Q: What surface does this nanobody cover on its target, an AAA family ATPase from Paracoccus?

The target sequence is: MAEVIPLAKPPASNAAEGKALVTDSERDILRSLQLVSREGFGAITLIAAAPGVGKTHALWEFKHNFRPKAIMHTAVAEEDDTPWGVACQLMETLEIGSPNNRNLRASRMKIADAISPDGMLIVDEAQNLIRRNPRGGCDWSTFEWLRALAEEGCFSLAFSGDLALLDIQQRLPQLWRRMRRRVIIKAVSREDVAIVAAKHGFTDAASVDLLAVVARHGGGLGDVDNTLSHAQLLAGGHKIAAAHVRAALEDLNLMPKGGR

The starting nanobody is: QVQLVETGGGLVQPGGSLRLSCTASGFTVGDYLMYWVRQAPGKGLEWLSGIREDGDSTSYARSVKGRFTISRDNAKNTLYLQMNSLQPDDTAVYFCVKGDFDYDTLIEIDYWGQGTQVTVSS

A: It covers a patch of loops, helices and strands. There the target offers nonpolar surfaces at Pro83, Trp84, Leu104 and Trp145, acids such as Glu78, Asp81 and Glu144, and arginines including Arg105 and Arg131. All structures here are predicted, and the binding outcomes are computed from them, not measured. Numbering runs sequentially along each chain, without an antibody scheme.

Q: With the starting nanobody as the current lead, what does Glu108→Leu in CDR3 do?

A: The predicted effect is strongly negative. Glutamate lies against the target's Asn103 and Leu104, hydrogen bonding to the Leu104 backbone and to Trp145. Leucine's side chain cannot form such bonds, which may be why the mutant has no reliable binding position.

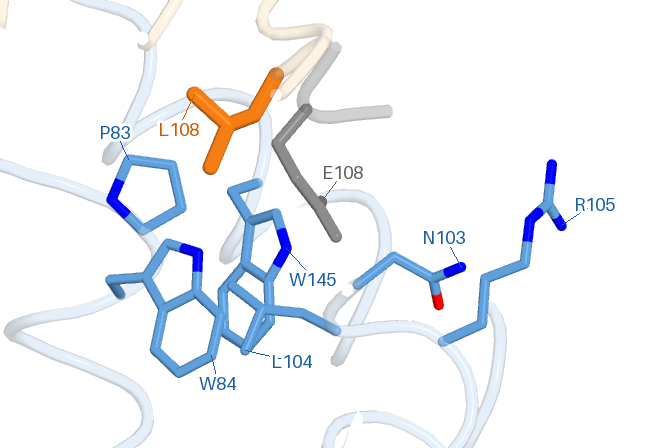
Glu108→Leu is laid onto the earlier pose, with the old side chain gray, the new one orange, and target residues including Leu104 and Trp145 blue. Dashes in these pictures mark polar contacts in a single prediction; the discussion ignores those that don't recur across predictions.

Q: What about Tyr103→Gln, also in CDR3?

A: This mutant is predicted to bind far worse. Tyrosine rests against the target's Trp140, Ser141 and Glu144 and hydrogen bonds to the backbone of Trp140 and Ser141. The mutant's placement is uncertain, but a flexible amide is plausibly a poor substitute for a flat ring.

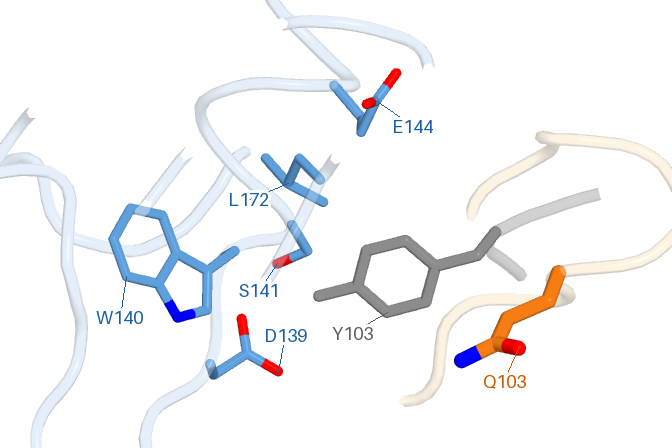
Tyr103→Gln is overlaid on the earlier pose beside target Trp140, Ser141 and Glu144.

Q: How does Ser57→Asn in CDR2 fare?

A: It is predicted to bind worse. Serine hydrogen bonds to the target's Glu78. Asparagine can donate hydrogen bonds too, but may be too long for that geometry. Its own contacts cannot be assigned with confidence.

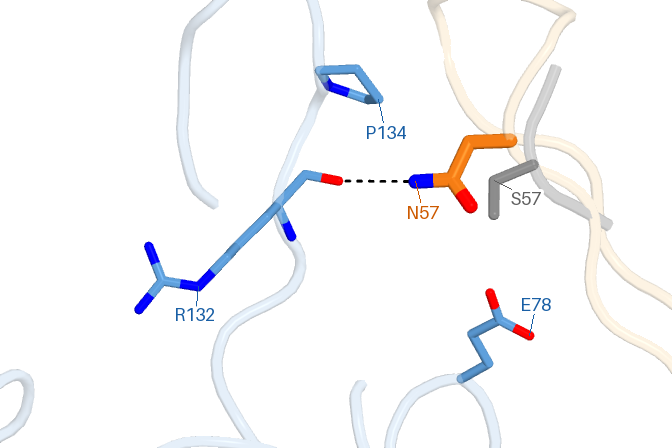
Ser57→Asn appears with target Glu78, Arg132 and Pro134.

Q: And Asp54→Asn, in the same loop?

A: The predicted effect is large and negative, and no dependable complex emerges. Aspartate only grazes the target's Pro134, so the contacts do not explain this. The mutation removes a charge while keeping the size, which hints that the charge matters.

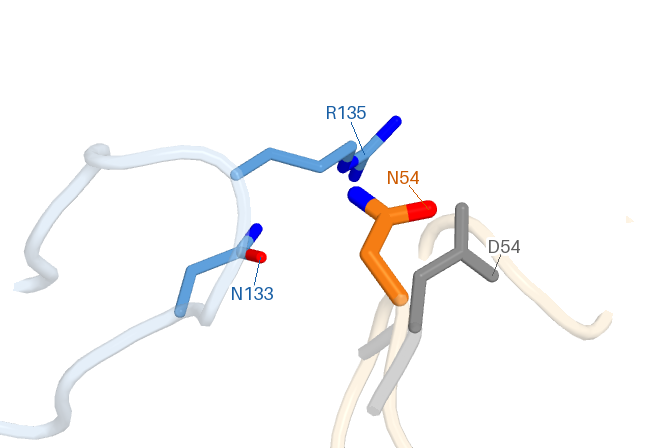
Asp54→Asn is superimposed on the earlier pose near target Asn133 and Arg135.

Q: What happens with Ile107→Glu in CDR3?

A: Predicted binding is better, and this mutant becomes the current lead. Isoleucine simply leans on Arg105, in a target helix. Glutamate keeps that contact and adds a salt bridge, the likely source of the gain. Elsewhere, the binder's Leu45 gains a backbone hydrogen bond with target Asn100, while its Arg52 stops packing against target Glu78.

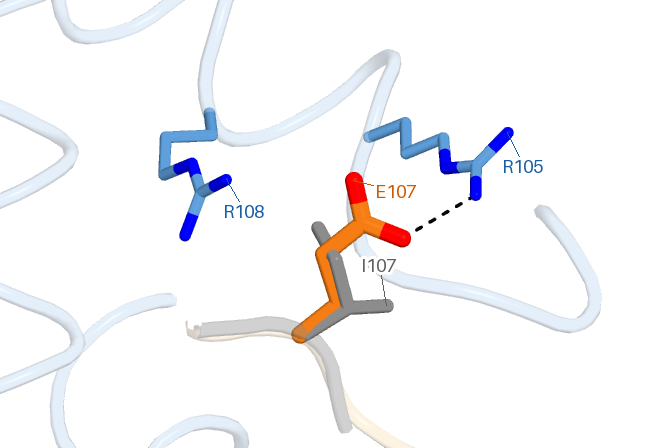
Ile107→Glu is shown with target Arg105 and Arg108.

Q: With Glu107 carried forward, what does Tyr103→Leu do?

A: It has a strongly negative predicted effect. The tyrosine's fit against target Trp140, Ser141 and Glu144 gives way to an uncertain arrangement. Leucine is hydrophobic but neither flat nor able to hydrogen bond through its side chain, so nonpolar bulk alone seems insufficient.

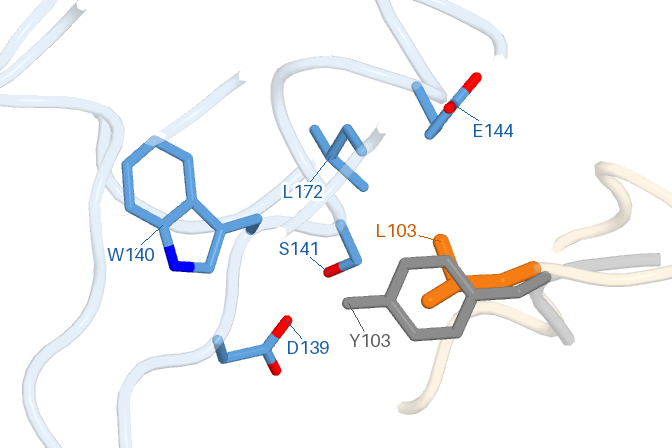
Tyr103→Leu is drawn beside target Trp140, Ser141 and Glu144.

Q: How about Ser59→Asp in CDR2?

A: The mutant is predicted to bind much worse, with no trustworthy placement. Serine only brushes the target's Glu78, so there is little contact to lose. Aspartate would bring a negative charge near that acid and its neighbor Glu79, making repulsion a reasonable guess.

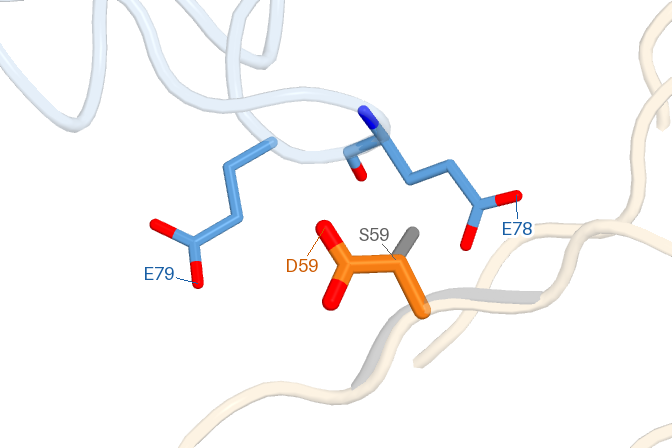
Ser59→Asp is laid over the earlier pose near target Glu78 and Glu79.

Q: Turning to CDR1, what comes of Leu33→Ser?

A: Much worse binding is predicted. Leucine nestles against the target's Thr82 and Arg131, both of which have nonpolar portions. Small, polar serine probably cannot cover them, though the modelled complex is too uncertain to show this.

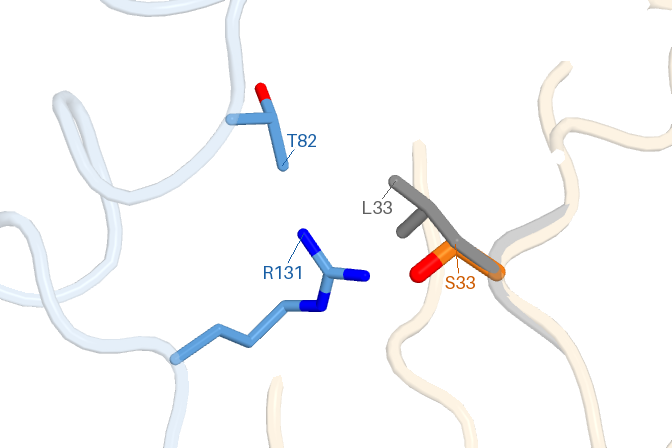
Leu33→Ser is overlaid on the earlier pose with target Thr82 and Arg131.

Q: What does Asp110→Phe do in CDR3?

A: The predicted effect is positive, so the current lead now carries Phe110 with Glu107. Aspartate hydrogen bonds to the target's Trp84, whereas phenylalanine settles against Asn103 and Leu104. Covering that target loop with a ring may be worth more than the lost bond. The binder's Trp47 also gains a hydrogen bond to the backbone of target Asn101, and its Arg52 again packs against Glu78.

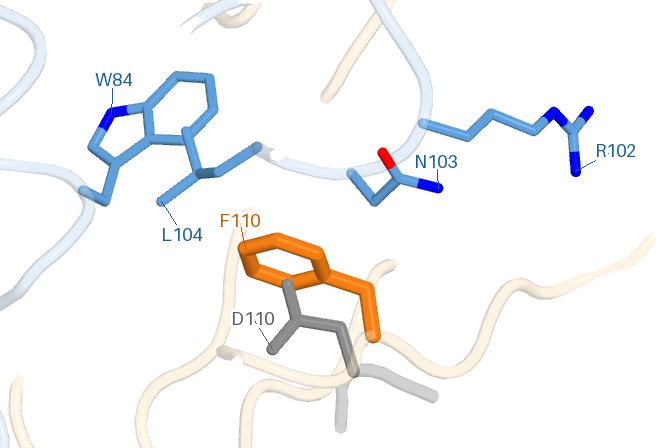
Asp110→Phe appears among target Trp84, Arg102, Asn103 and Leu104.

Q: How does Tyr103→Leu behave on this new background?

A: Again it is predicted to bind far worse, without a settled position on the target. In the current lead, tyrosine touches target Ser141 and Glu144 and hydrogen bonds to the Ser141 backbone. Even without its Trp140 contacts, it apparently supplies something leucine cannot.

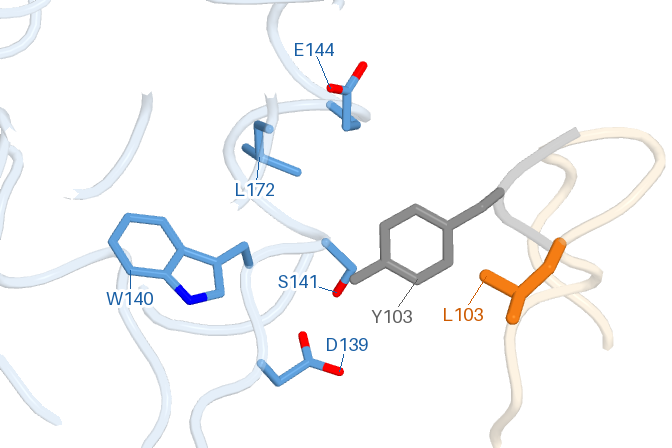
Tyr103→Leu is superimposed on the earlier pose by target Ser141 and Glu144.

Q: And Tyr103→His?

A: Predicted binding is about the same, and the current lead keeps tyrosine. Histidine trades the tyrosine's packing and its bond to the target's Ser141 backbone for a hydrogen bond to Glu144. This suggests that an aromatic ring with a polar group can suit the site in more than one way.

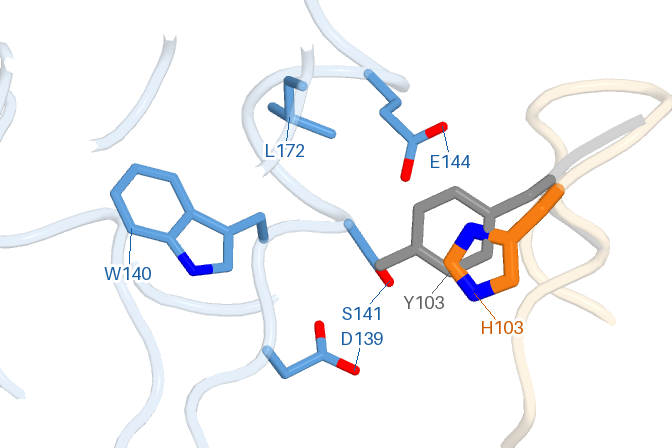
Tyr103→His is shown with target Trp140, Ser141 and Glu144.

Q: What is the result of Tyr103→Lys?

A: The predicted effect is sharply negative. Lysine could in principle pair with the target's Glu144, but no credible arrangement emerges. A charge on a flexible chain seems not to replace the ring's contacts with Ser141 and Glu144.

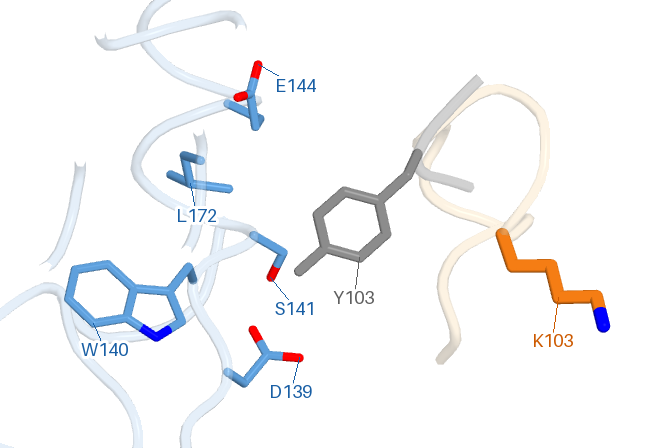
Tyr103→Lys is laid onto the earlier pose near target Asp139, Ser141 and Glu144.

Q: Back in CDR1, what about Leu33→Pro?

A: This mutant is predicted to bind far worse and cannot be placed reliably. Proline curls back onto its own backbone, so it may fail to reproduce leucine's contacts with target Thr82 and Arg131. It could also distort CDR1.

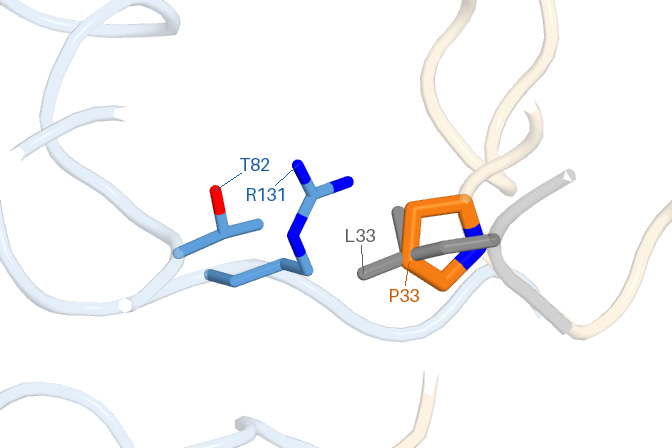
Leu33→Pro is drawn with target Thr82 and Arg131.

Q: How does Tyr103→Glu compare with the current lead?

A: Its predicted effect is strongly negative, and its contacts are unresolved. It removes the ring that lies on target Ser141 and Glu144, as the other poorly tolerated replacements do. Repulsion from Glu144 may add to the cost.

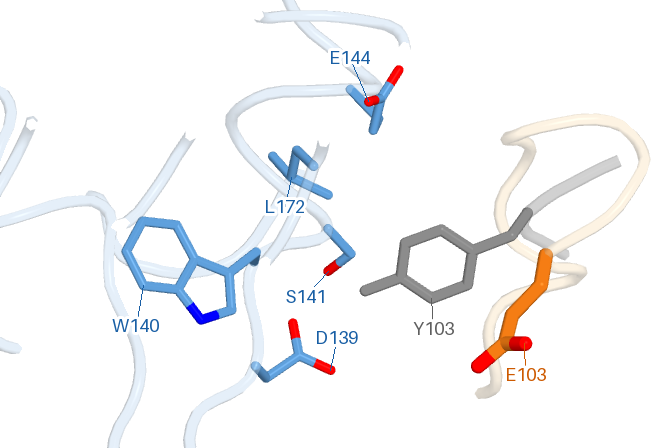
Tyr103→Glu is overlaid on the earlier pose beside target Asp139, Ser141 and Glu144.

Q: What does Leu33→Ala do?

A: Binding is predicted to be much worse, with the nanobody's position in doubt. Alanine is nonpolar, but its methyl group is probably too small to fill the space leucine occupies against target Thr82 and Arg131.

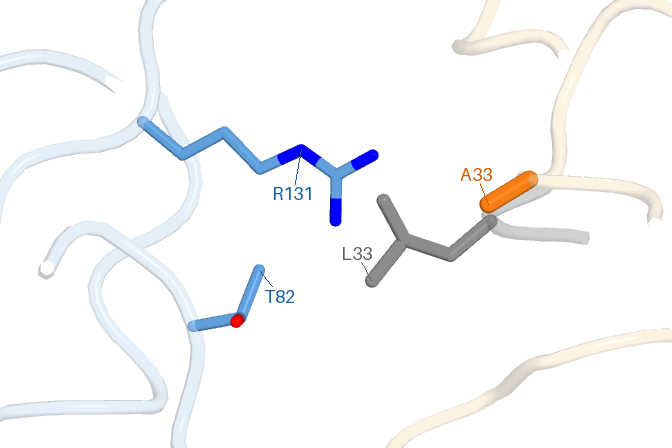
Leu33→Ala appears beside target Thr82 and Arg131.

Q: And Leu33→Val?

A: This mutant is predicted to bind better and becomes the current lead. Valine keeps the contacts with target Thr82 and Arg131. Meanwhile, the binder's Ser57 gains packing against target Glu78, and its Glu108 loses packing against Pro83. A compact, branched side chain may fill the space more neatly, though the contacts do not clearly explain the gain.

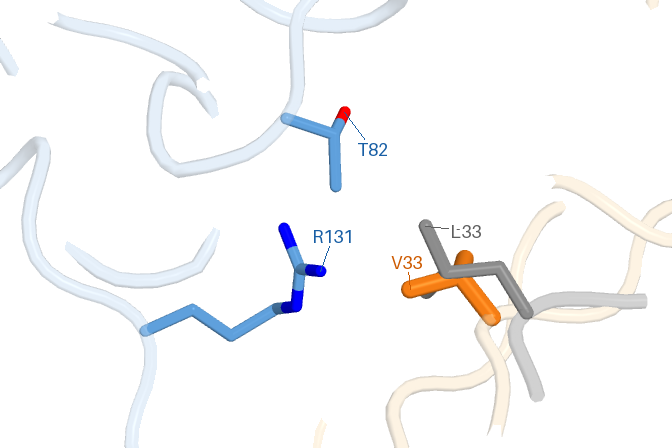
Leu33→Val is shown next to target Thr82 and Arg131.

Q: What happens with Ser59→Gln in CDR2?

A: The predicted effect is roughly neutral, so serine stays. Serine makes only glancing contact with the target's Glu78 and Trp84, while the longer glutamine reaches far enough to rest on Trp84. An uncharged side chain seems tolerable here, but the added contact brings no evident benefit.

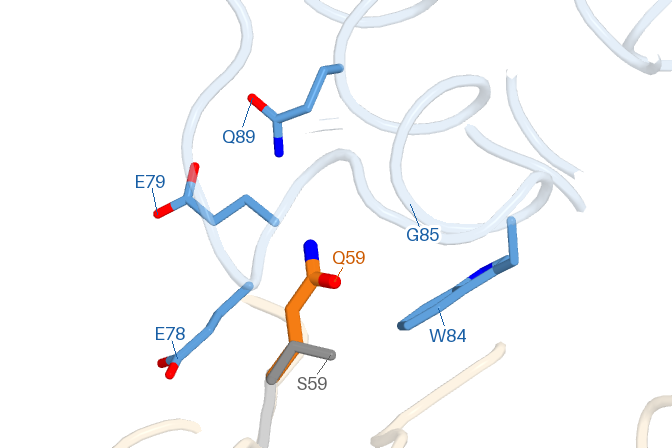
Ser59→Gln is drawn with target Glu78, Glu79 and Trp84.

Q: Which design ranks best overall?

A: The one combining Leu33→Val, Ile107→Glu and Asp110→Phe. It is predicted to bind far better than the starting nanobody, and its interface is modelled with confidence.

Its sequence is: QVQLVETGGGLVQPGGSLRLSCTASGFTVGDYVMYWVRQAPGKGLEWLSGIREDGDSTSYARSVKGRFTISRDNAKNTLYLQMNSLQPDDTAVYFCVKGDFDYDTLEEIFYWGQGTQVTVSS

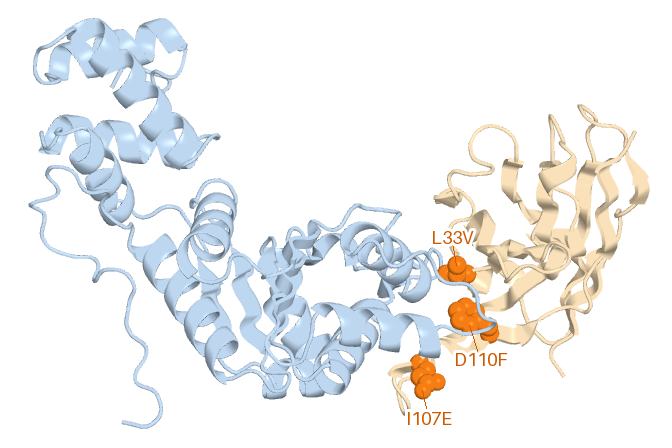
The whole complex shows the target in pale blue and the binder in pale orange, with Val33, Glu107 and Phe110 as orange spheres.

Q: So what does this target want from a binder?

A: In CDR3, the predictions favor an acid at 107 to pair with target Arg105, phenylalanine at 110 against Asn103 and Leu104, and a polar aromatic ring, tyrosine or histidine, at 103 near Glu144. In CDR1, they favor a branched hydrophobic residue at 33 against target Thr82 and Arg131, with valine ahead of leucine.

Other modelled contacts are untested by mutation. The binder's Asp31, Arg52, Glu53 and Arg62 form salt bridges with target Arg135, Asp81, Arg131 and Glu92, respectively. Its Tyr35 and Trp47 lie against target Trp84, its Phe101 against Pro83 and Trp145, and its Leu45 and Trp112 against the loop around Arg102.

The predictions also favor keeping the binder's Asp54 and Ser57 over asparagine, and Glu108 over leucine, although Glu108 is not among the best design's main contacts. They argue against aspartate at 59, against serine, alanine or proline at 33, and against giving up the ring at 103.